# Nanobody mutations at the surface of an AIG2-like protein

The target is a gamma-glutamylcyclotransferase AIG2-like domain-containing protein.

Target sequence: MPIYAAYGSNMSPDQMTERAPHSPMSGTGWLRGWRLTFAGADIGWEGSLATVTEDRDDPEAKVFVVLYDVPDEDEATLDRWEGSELGIHRKIRARVDTTDGPVLAWLYVMDAYEGGLPSARYLGVMADAAESAGAPAEYVQDIRLREARNVGPGPGPVDS

Starting nanobody, numbered sequentially along the chain: QVQLVESGGGLVQAGGSLRLSCAASGSITSYNIMGWYRQAPGKQRDFLAVISISGGTLYADSVKGRFTISRDNAKNTAYLQMNSLKVEDTAVYYCAAFRYGGGGDLYWGQGTQVTVSS

All structures and binding outcomes here are computed predictions, with no experiment behind them.

## The binding loops and the target's nonpolar side chains

The first mutant changes glycine 101 to proline and glycine 103 to proline in the binder's CDR3 loop. The starting design cannot be placed reliably on the target, so the glycines' contacts are unknown. Given these prolines, the binder is predicted to bind better, and both are kept. Both rest against target Trp81, and Pro101 also meets target Pro157. Proline restricts the backbone, so the pair may steady a flexible, glycine-rich loop.

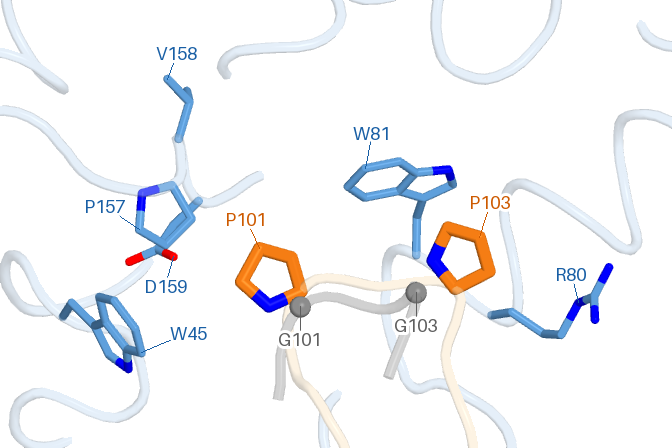
Glycines 101 and 103 to proline near target Trp81 and Pro157, with old side chains gray, new ones orange and target residues blue. These views use one predicted model apiece and draw its polar contacts as dashes; some don't hold up in repeat predictions, and the text doesn't count them.

The next mutant combines asparagine 32 to arginine in CDR1 with glycine 56 to asparagine and leucine 58 to phenylalanine in CDR2. Asn32 has no steady partner, Gly56 grazes target Ala41, Asp42 and Ile43, and Leu58 lies against target Ile43, Ile88, Met110 and Ala112. This variant's predicted hold is far weaker than that of the best design so far, and it is discarded. No dependable pose remains to show which mutation is responsible.

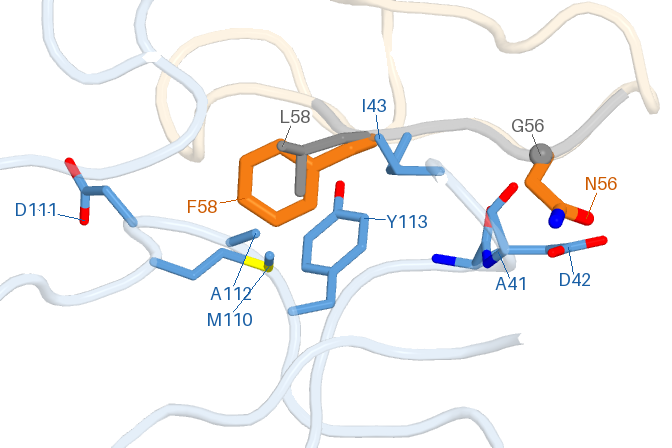
Leucine 58 to phenylalanine and glycine 56 to asparagine, laid onto the earlier pose near target Asp42, Ile43 and Met110.

Threonine 57 to histidine in CDR2 comes with tyrosine 100 to phenylalanine and leucine 106 to proline in CDR3. Thr57 brushes target Ala41 and Ile43, Tyr100 sits among target Ile43, Leu49, Glu82, Gly83 and Ile88, and Leu106 meets target Leu86. There is reason to expect stronger binding, and all three mutations carry forward. Phe100 keeps the tyrosine's partners except Gly83, Pro106 retains Leu86, His57 skims Ile43, and binder Arg99 gains target Trp45. Losing the hydroxyl may suit the largely nonpolar site around Phe100, although that effect is not isolated.

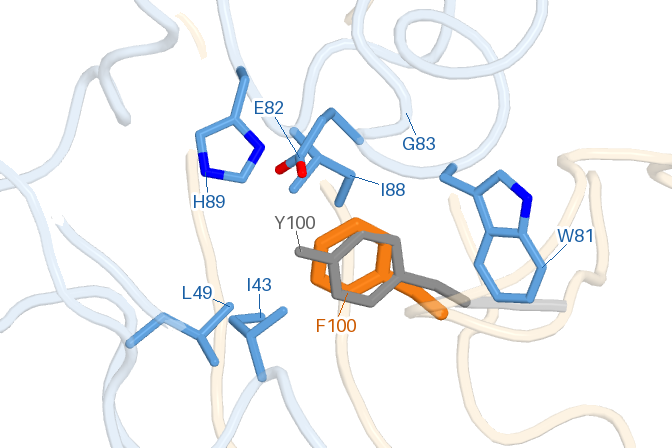
Tyrosine 100 to phenylalanine among target Ile43, Leu49, Glu82 and Ile88.

In CDR2, isoleucine 53 to valine and serine 54 to tyrosine alter, respectively, a residue without a stable contact and one just reaching target Asp42. With these mutations the binder is expected to bind about as well as before, and neither is adopted. Val53 remains unengaged, Tyr54 meets target Pro155 and binder Pro101 gains contact with target Trp81, while binder Asn32 and Arg99 leave target Trp45. The gains and losses may cancel.

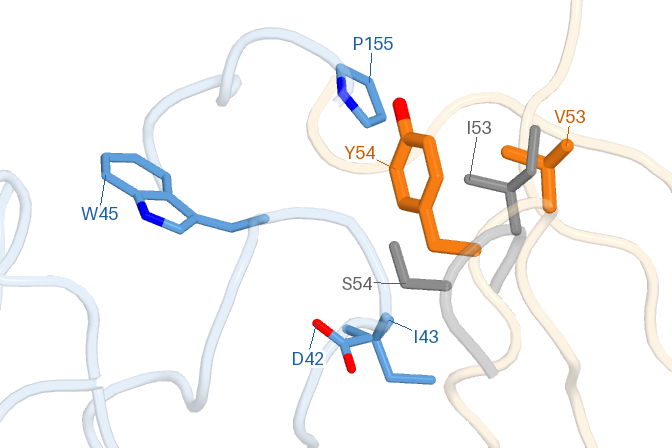
Serine 54 to tyrosine and isoleucine 53 to valine near target Asp42, Trp45 and Pro155.

## The base of CDR3 and target Leu86

Another mutant joins phenylalanine 98 to arginine, proline 101 to serine and proline 106 to leucine. In the best design so far, Phe98 contacts target Leu86 and Ile88, Pro101 target Trp45, and Pro106 target Leu86. The variant's modelled hold is far weaker, and it is dropped. It has no reliable placement. A charge beside nonpolar residues and a looser loop are both plausible causes.

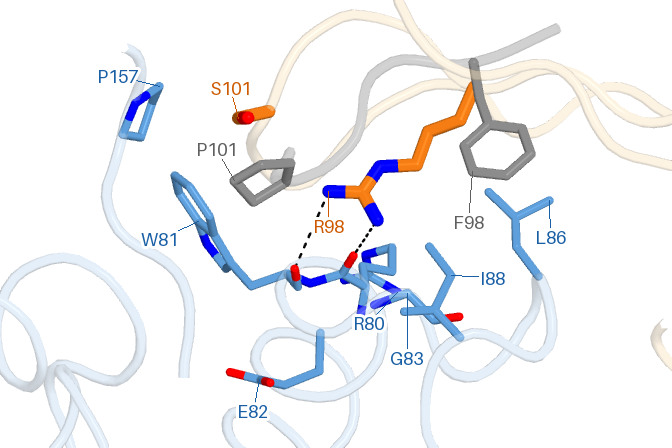
Phenylalanine 98 to arginine and proline 101 to serine, with target Trp81, Leu86 and Ile88.

Phenylalanine 98 to glycine, made alone, removes the ring lying against target Leu86 and Ile88. There is reason to expect that this makes binding far stronger, and the mutant becomes the best design so far. Gly98 hardly reaches Leu86, but binder Ile33 now meets both target residues, and binder Arg45 forms a salt bridge with target Glu85. Binder Asn32 and Arg99 lose target Trp45, and binder Trp108 loses target Leu86. The ring probably obstructs a better overall fit, suggesting that a side chain can make contacts and still be a hindrance.

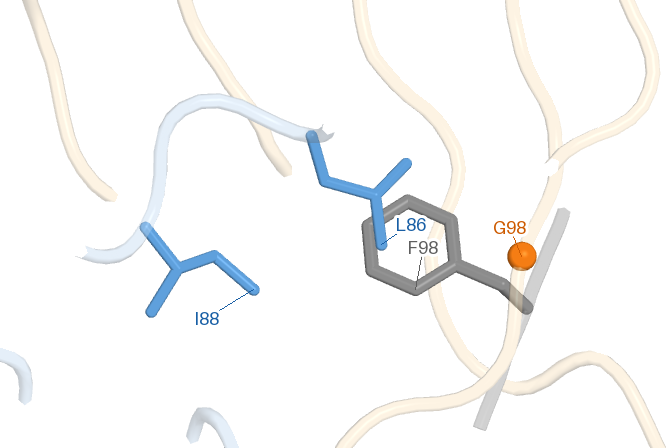
Phenylalanine 98 to glycine beside target Leu86 and Ile88.

## The loops facing target Ile43 and Trp81

Phenylalanine 100 to alanine is paired with proline 103 to valine. Phe100 now nestles among target Ile43, Gly44, Leu49, Trp81, Glu82, Gly83, Ile88 and His89, while Pro103 leans on Trp81. So altered, the binder is predicted to bind far worse, and both mutations are rejected. No credible pose emerges. Alanine presumably leaves the ring's pocket empty, though losing the proline may contribute.

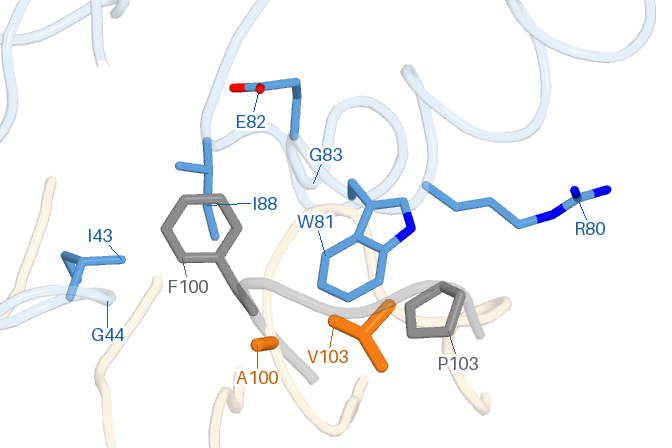
Phenylalanine 100 to alanine and proline 103 to valine, laid onto the earlier pose near target Ile43, Trp81 and Ile88.

Phenylalanine 100 to glutamate changes only the occupant of that pocket. In this variant the computed hold is far weaker, so Phe100 stays. The binder again lacks a settled position, probably because glutamate gives up the ring's broad surface and brings a negative charge near nonpolar residues and target Glu82.

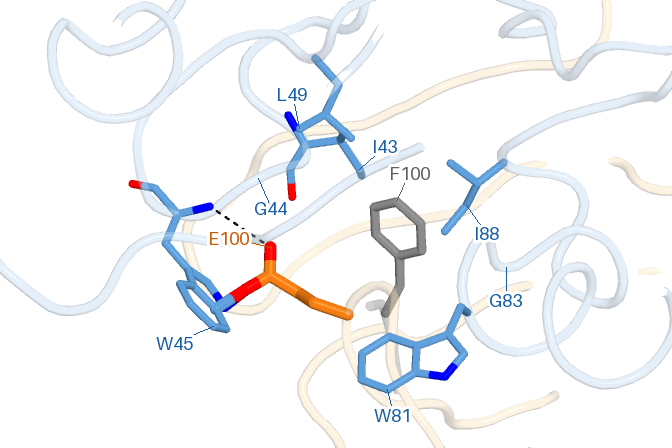
Phenylalanine 100 to glutamate, with target Ile43, Leu49, Trp81 and Ile88.

Arginine 99 to serine shortens the neighboring binder residue, which only brushes target Leu86. Binding is expected to be neither appreciably stronger nor weaker, and Arg99 is retained. Serine makes the same marginal contact, suggesting that this side chain contributes little.

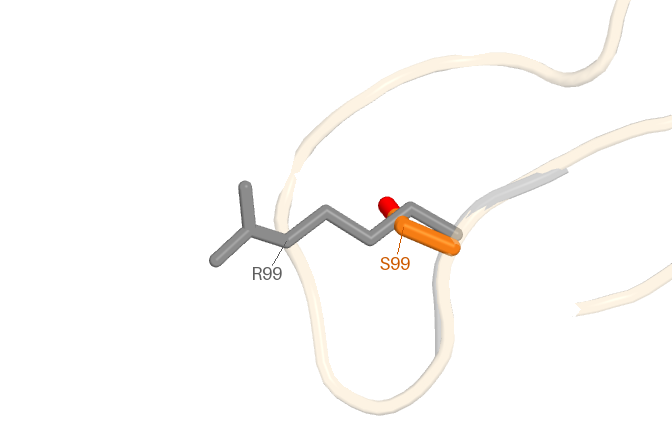
Arginine 99 to serine, with no target residue near enough to draw.

Isoleucine 33 to glutamate, glycine 56 to glutamine and proline 101 to asparagine span all three loops. Ile33 contacts target Ile43, Leu86 and Ile88, Gly56 skims target Ala41 through Ile43, and Pro101 meets target Gly44 and Trp81. Given these mutations, the binder is predicted to bind far worse, and none is kept. Its placement becomes uncertain. Glutamate seems poorly suited to three aliphatic partners, but the mutations' effects cannot be separated.

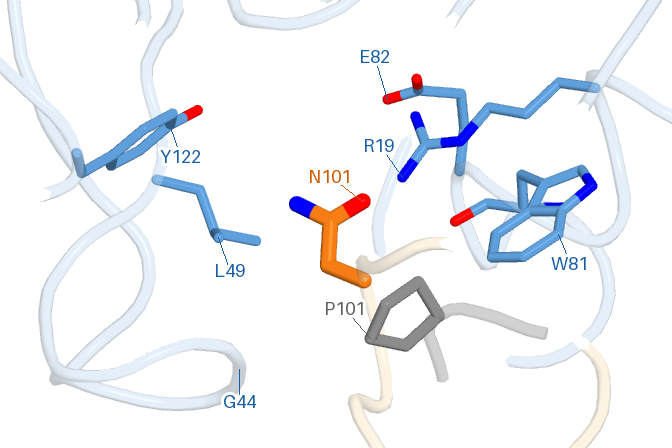
Proline 101 to asparagine, with target Gly44, Trp81 and Glu82.

Phenylalanine 100 to tyrosine and proline 103 to glycine restore two starting residues, one in the pocket and one against target Trp81. The variant's predicted hold is far weaker, and it is set aside. Tyr100 lacks the contacts with target Trp81 and His89, and Gly103 merely grazes target Arg80. Binder His57 and Asp61 gain hydrogen bonds to the backbones of target Ala41 and Tyr113, but binder Ile33, Arg45 and Ser52 lose their respective links to target Ile88, Glu85 and Asp42. The hydroxyl, the added flexibility or both may shift the whole binder.

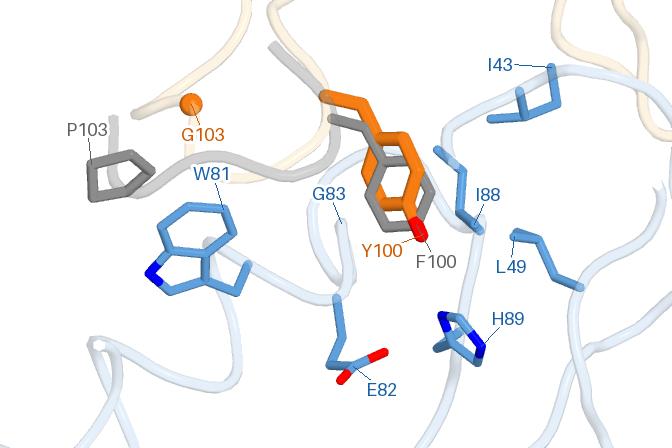
Phenylalanine 100 to tyrosine and proline 103 to glycine near target Trp81, Ile88 and His89.

Serine 54 to phenylalanine, glycine 56 to leucine and glycine 104 to tyrosine enlarge three peripheral residues. Ser54 lightly touches target Asp42, Gly56 target Ala41 through Ile43, and Gly104 target Arg80. There is reason to expect weaker binding, so the best design so far stands. Phe54 covers target Asp42, Gly44 and Trp45, Leu56 meets target Gly40, Asp42 and Ile43, and Tyr104 remains marginal. Despite further gains elsewhere, binder Leu58 loses target Ile43 and Met110, and binder Phe100 loses target Gly44. Bulk at the rim may displace more useful packing.

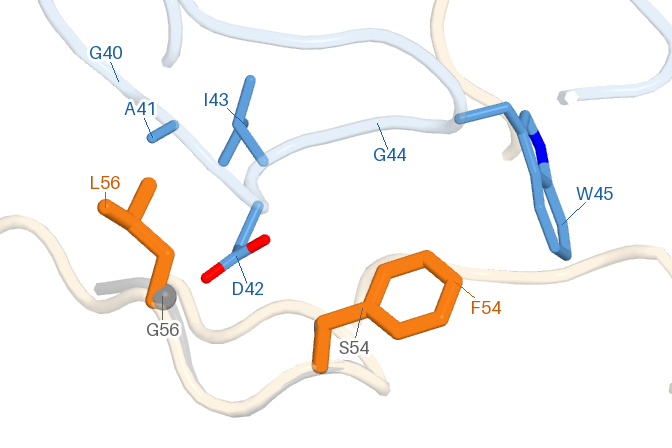
Glycine 56 to leucine and serine 54 to phenylalanine near target Asp42, Ile43 and Trp45, with the old binder laid onto the new pose.

Phenylalanine 100 to leucine and proline 101 to glycine replace the pocket's ring and the residue against target Gly44 and Trp81. With this pair the binder is expected to bind far worse, and neither carries forward. Leu100 reaches only target Ile43 and Ile88. Gly101 makes a backbone hydrogen bond to target Trp81 as binder Gly102 loses its own, and the salt bridge to target Glu85 disappears. Nonpolar character alone may be insufficient at position 100, although the lost proline confounds the comparison.

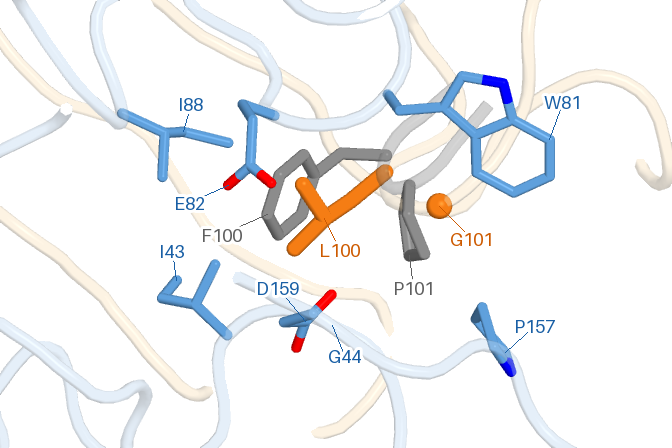
Phenylalanine 100 to leucine and proline 101 to glycine near target Ile43, Trp81 and Ile88.

## CDR2 and the patch around target Met110

Leucine 58 to phenylalanine returns, now with glycine 104 to aspartate. Leu58 contacts target Ile43, Ile88 and Met110, and Gly104 skims target Arg80. In this variant the modelled hold is stronger, and both mutations are kept. Phe58 adds target Ala112 to the leucine's partners, while binder Pro101 trades target Gly44 for Pro157. The ring may cover this patch more fully. Asp104 still only grazes Arg80, though their opposite charges could help.

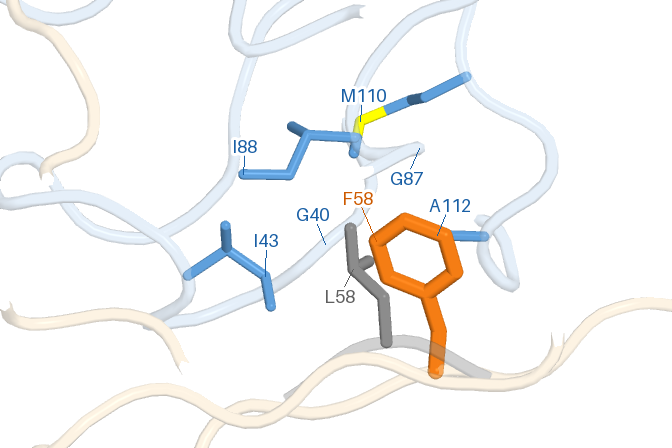
Leucine 58 to phenylalanine against target Ile43, Ile88, Met110 and Ala112.

Phenylalanine 58 to alanine removes the ring from that patch. Binding is expected to be weaker, and Phe58 remains. Alanine retains just a faint contact with target Ile43, which supports the inference that nonpolar bulk is useful here.

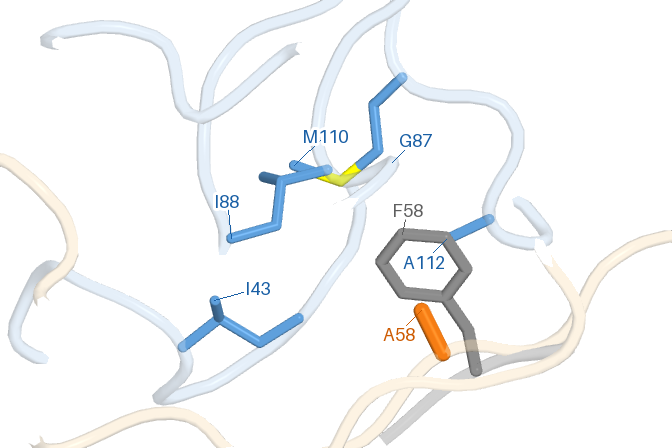
Phenylalanine 58 to alanine beside target Ile43, Ile88, Met110 and Ala112.

Glycine 56 to lysine, phenylalanine 58 to leucine and phenylalanine 100 to isoleucine come together. Gly56 borders target Ala41 through Ile43, Phe58 covers the Met110 patch, and Phe100 fills its pocket. Given all three, the binder is predicted to bind far worse, and they are discarded. Lys56 meets target Asp42, Leu58 keeps only target Ala112, and Ile100 moves to target Gly83 and Leu86. Binder Val50 gains target Ile88, but binder Ser52 loses target Asp42 and Ile43. Removing both rings, perhaps with crowding from lysine, appears to unseat the loops.

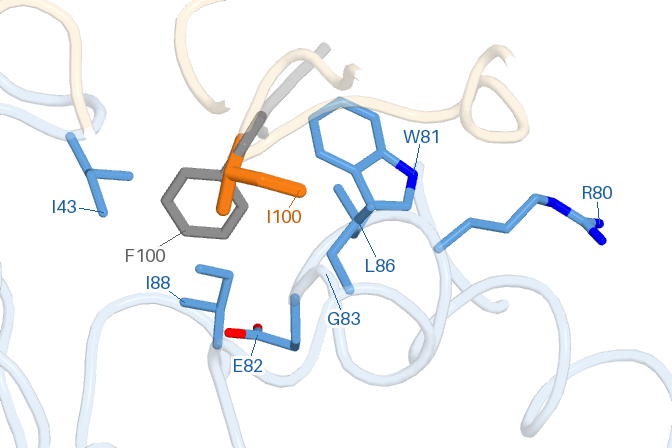
Phenylalanine 100 to isoleucine, with target Ile43, Gly83, Leu86 and Ile88.

## The interface as a whole

The best design overall carries His57, Phe58, Gly98, Phe100, Pro101, Pro103, Asp104 and Pro106. Its interface is confidently modelled, and it is predicted to bind far better than the start.

Final sequence: QVQLVESGGGLVQAGGSLRLSCAASGSITSYNIMGWYRQAPGKQRDFLAVISISGGHFYADSVKGRFTISRDNAKNTAYLQMNSLKVEDTAVYYCAAGRFPGPDDPYWGQGTQVTVSS

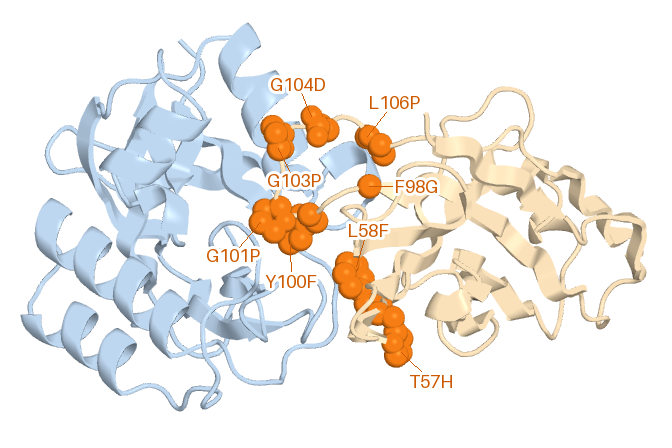
The final complex, with the target pale blue, the binder pale orange and side chains that differ from the start as orange spheres.

The predictions favor nonpolar coverage of target Ile43, Leu86 and Ile88. On the binder, this means phenylalanine at 100 in the pocket, a large nonpolar residue such as phenylalanine at 58, and an aliphatic Ile33, apparently given room by glycine at 98. Prolines at 101 and 103 against target Trp81, and at 106 against target Glu85 and Leu86, are also favored, though none is tested alone.

Polar contacts surround this core. Binder Tyr37, Ser52 and Gly102 form hydrogen bonds to the backbones of target Leu86, Asp42 and Trp81, respectively, and binder Trp108 forms one to target Glu85. Binder Asp105 makes a salt bridge with target Arg80, although it lies near the like charge of Glu85.

The predictions argue against charge at binder position 100, bulk at 98 and truncation at 58. Less directly, combined mutations discourage tyrosine or smaller nonpolar residues at 100, charge at 33, loss of the CDR3 prolines and any enlargement of Gly56.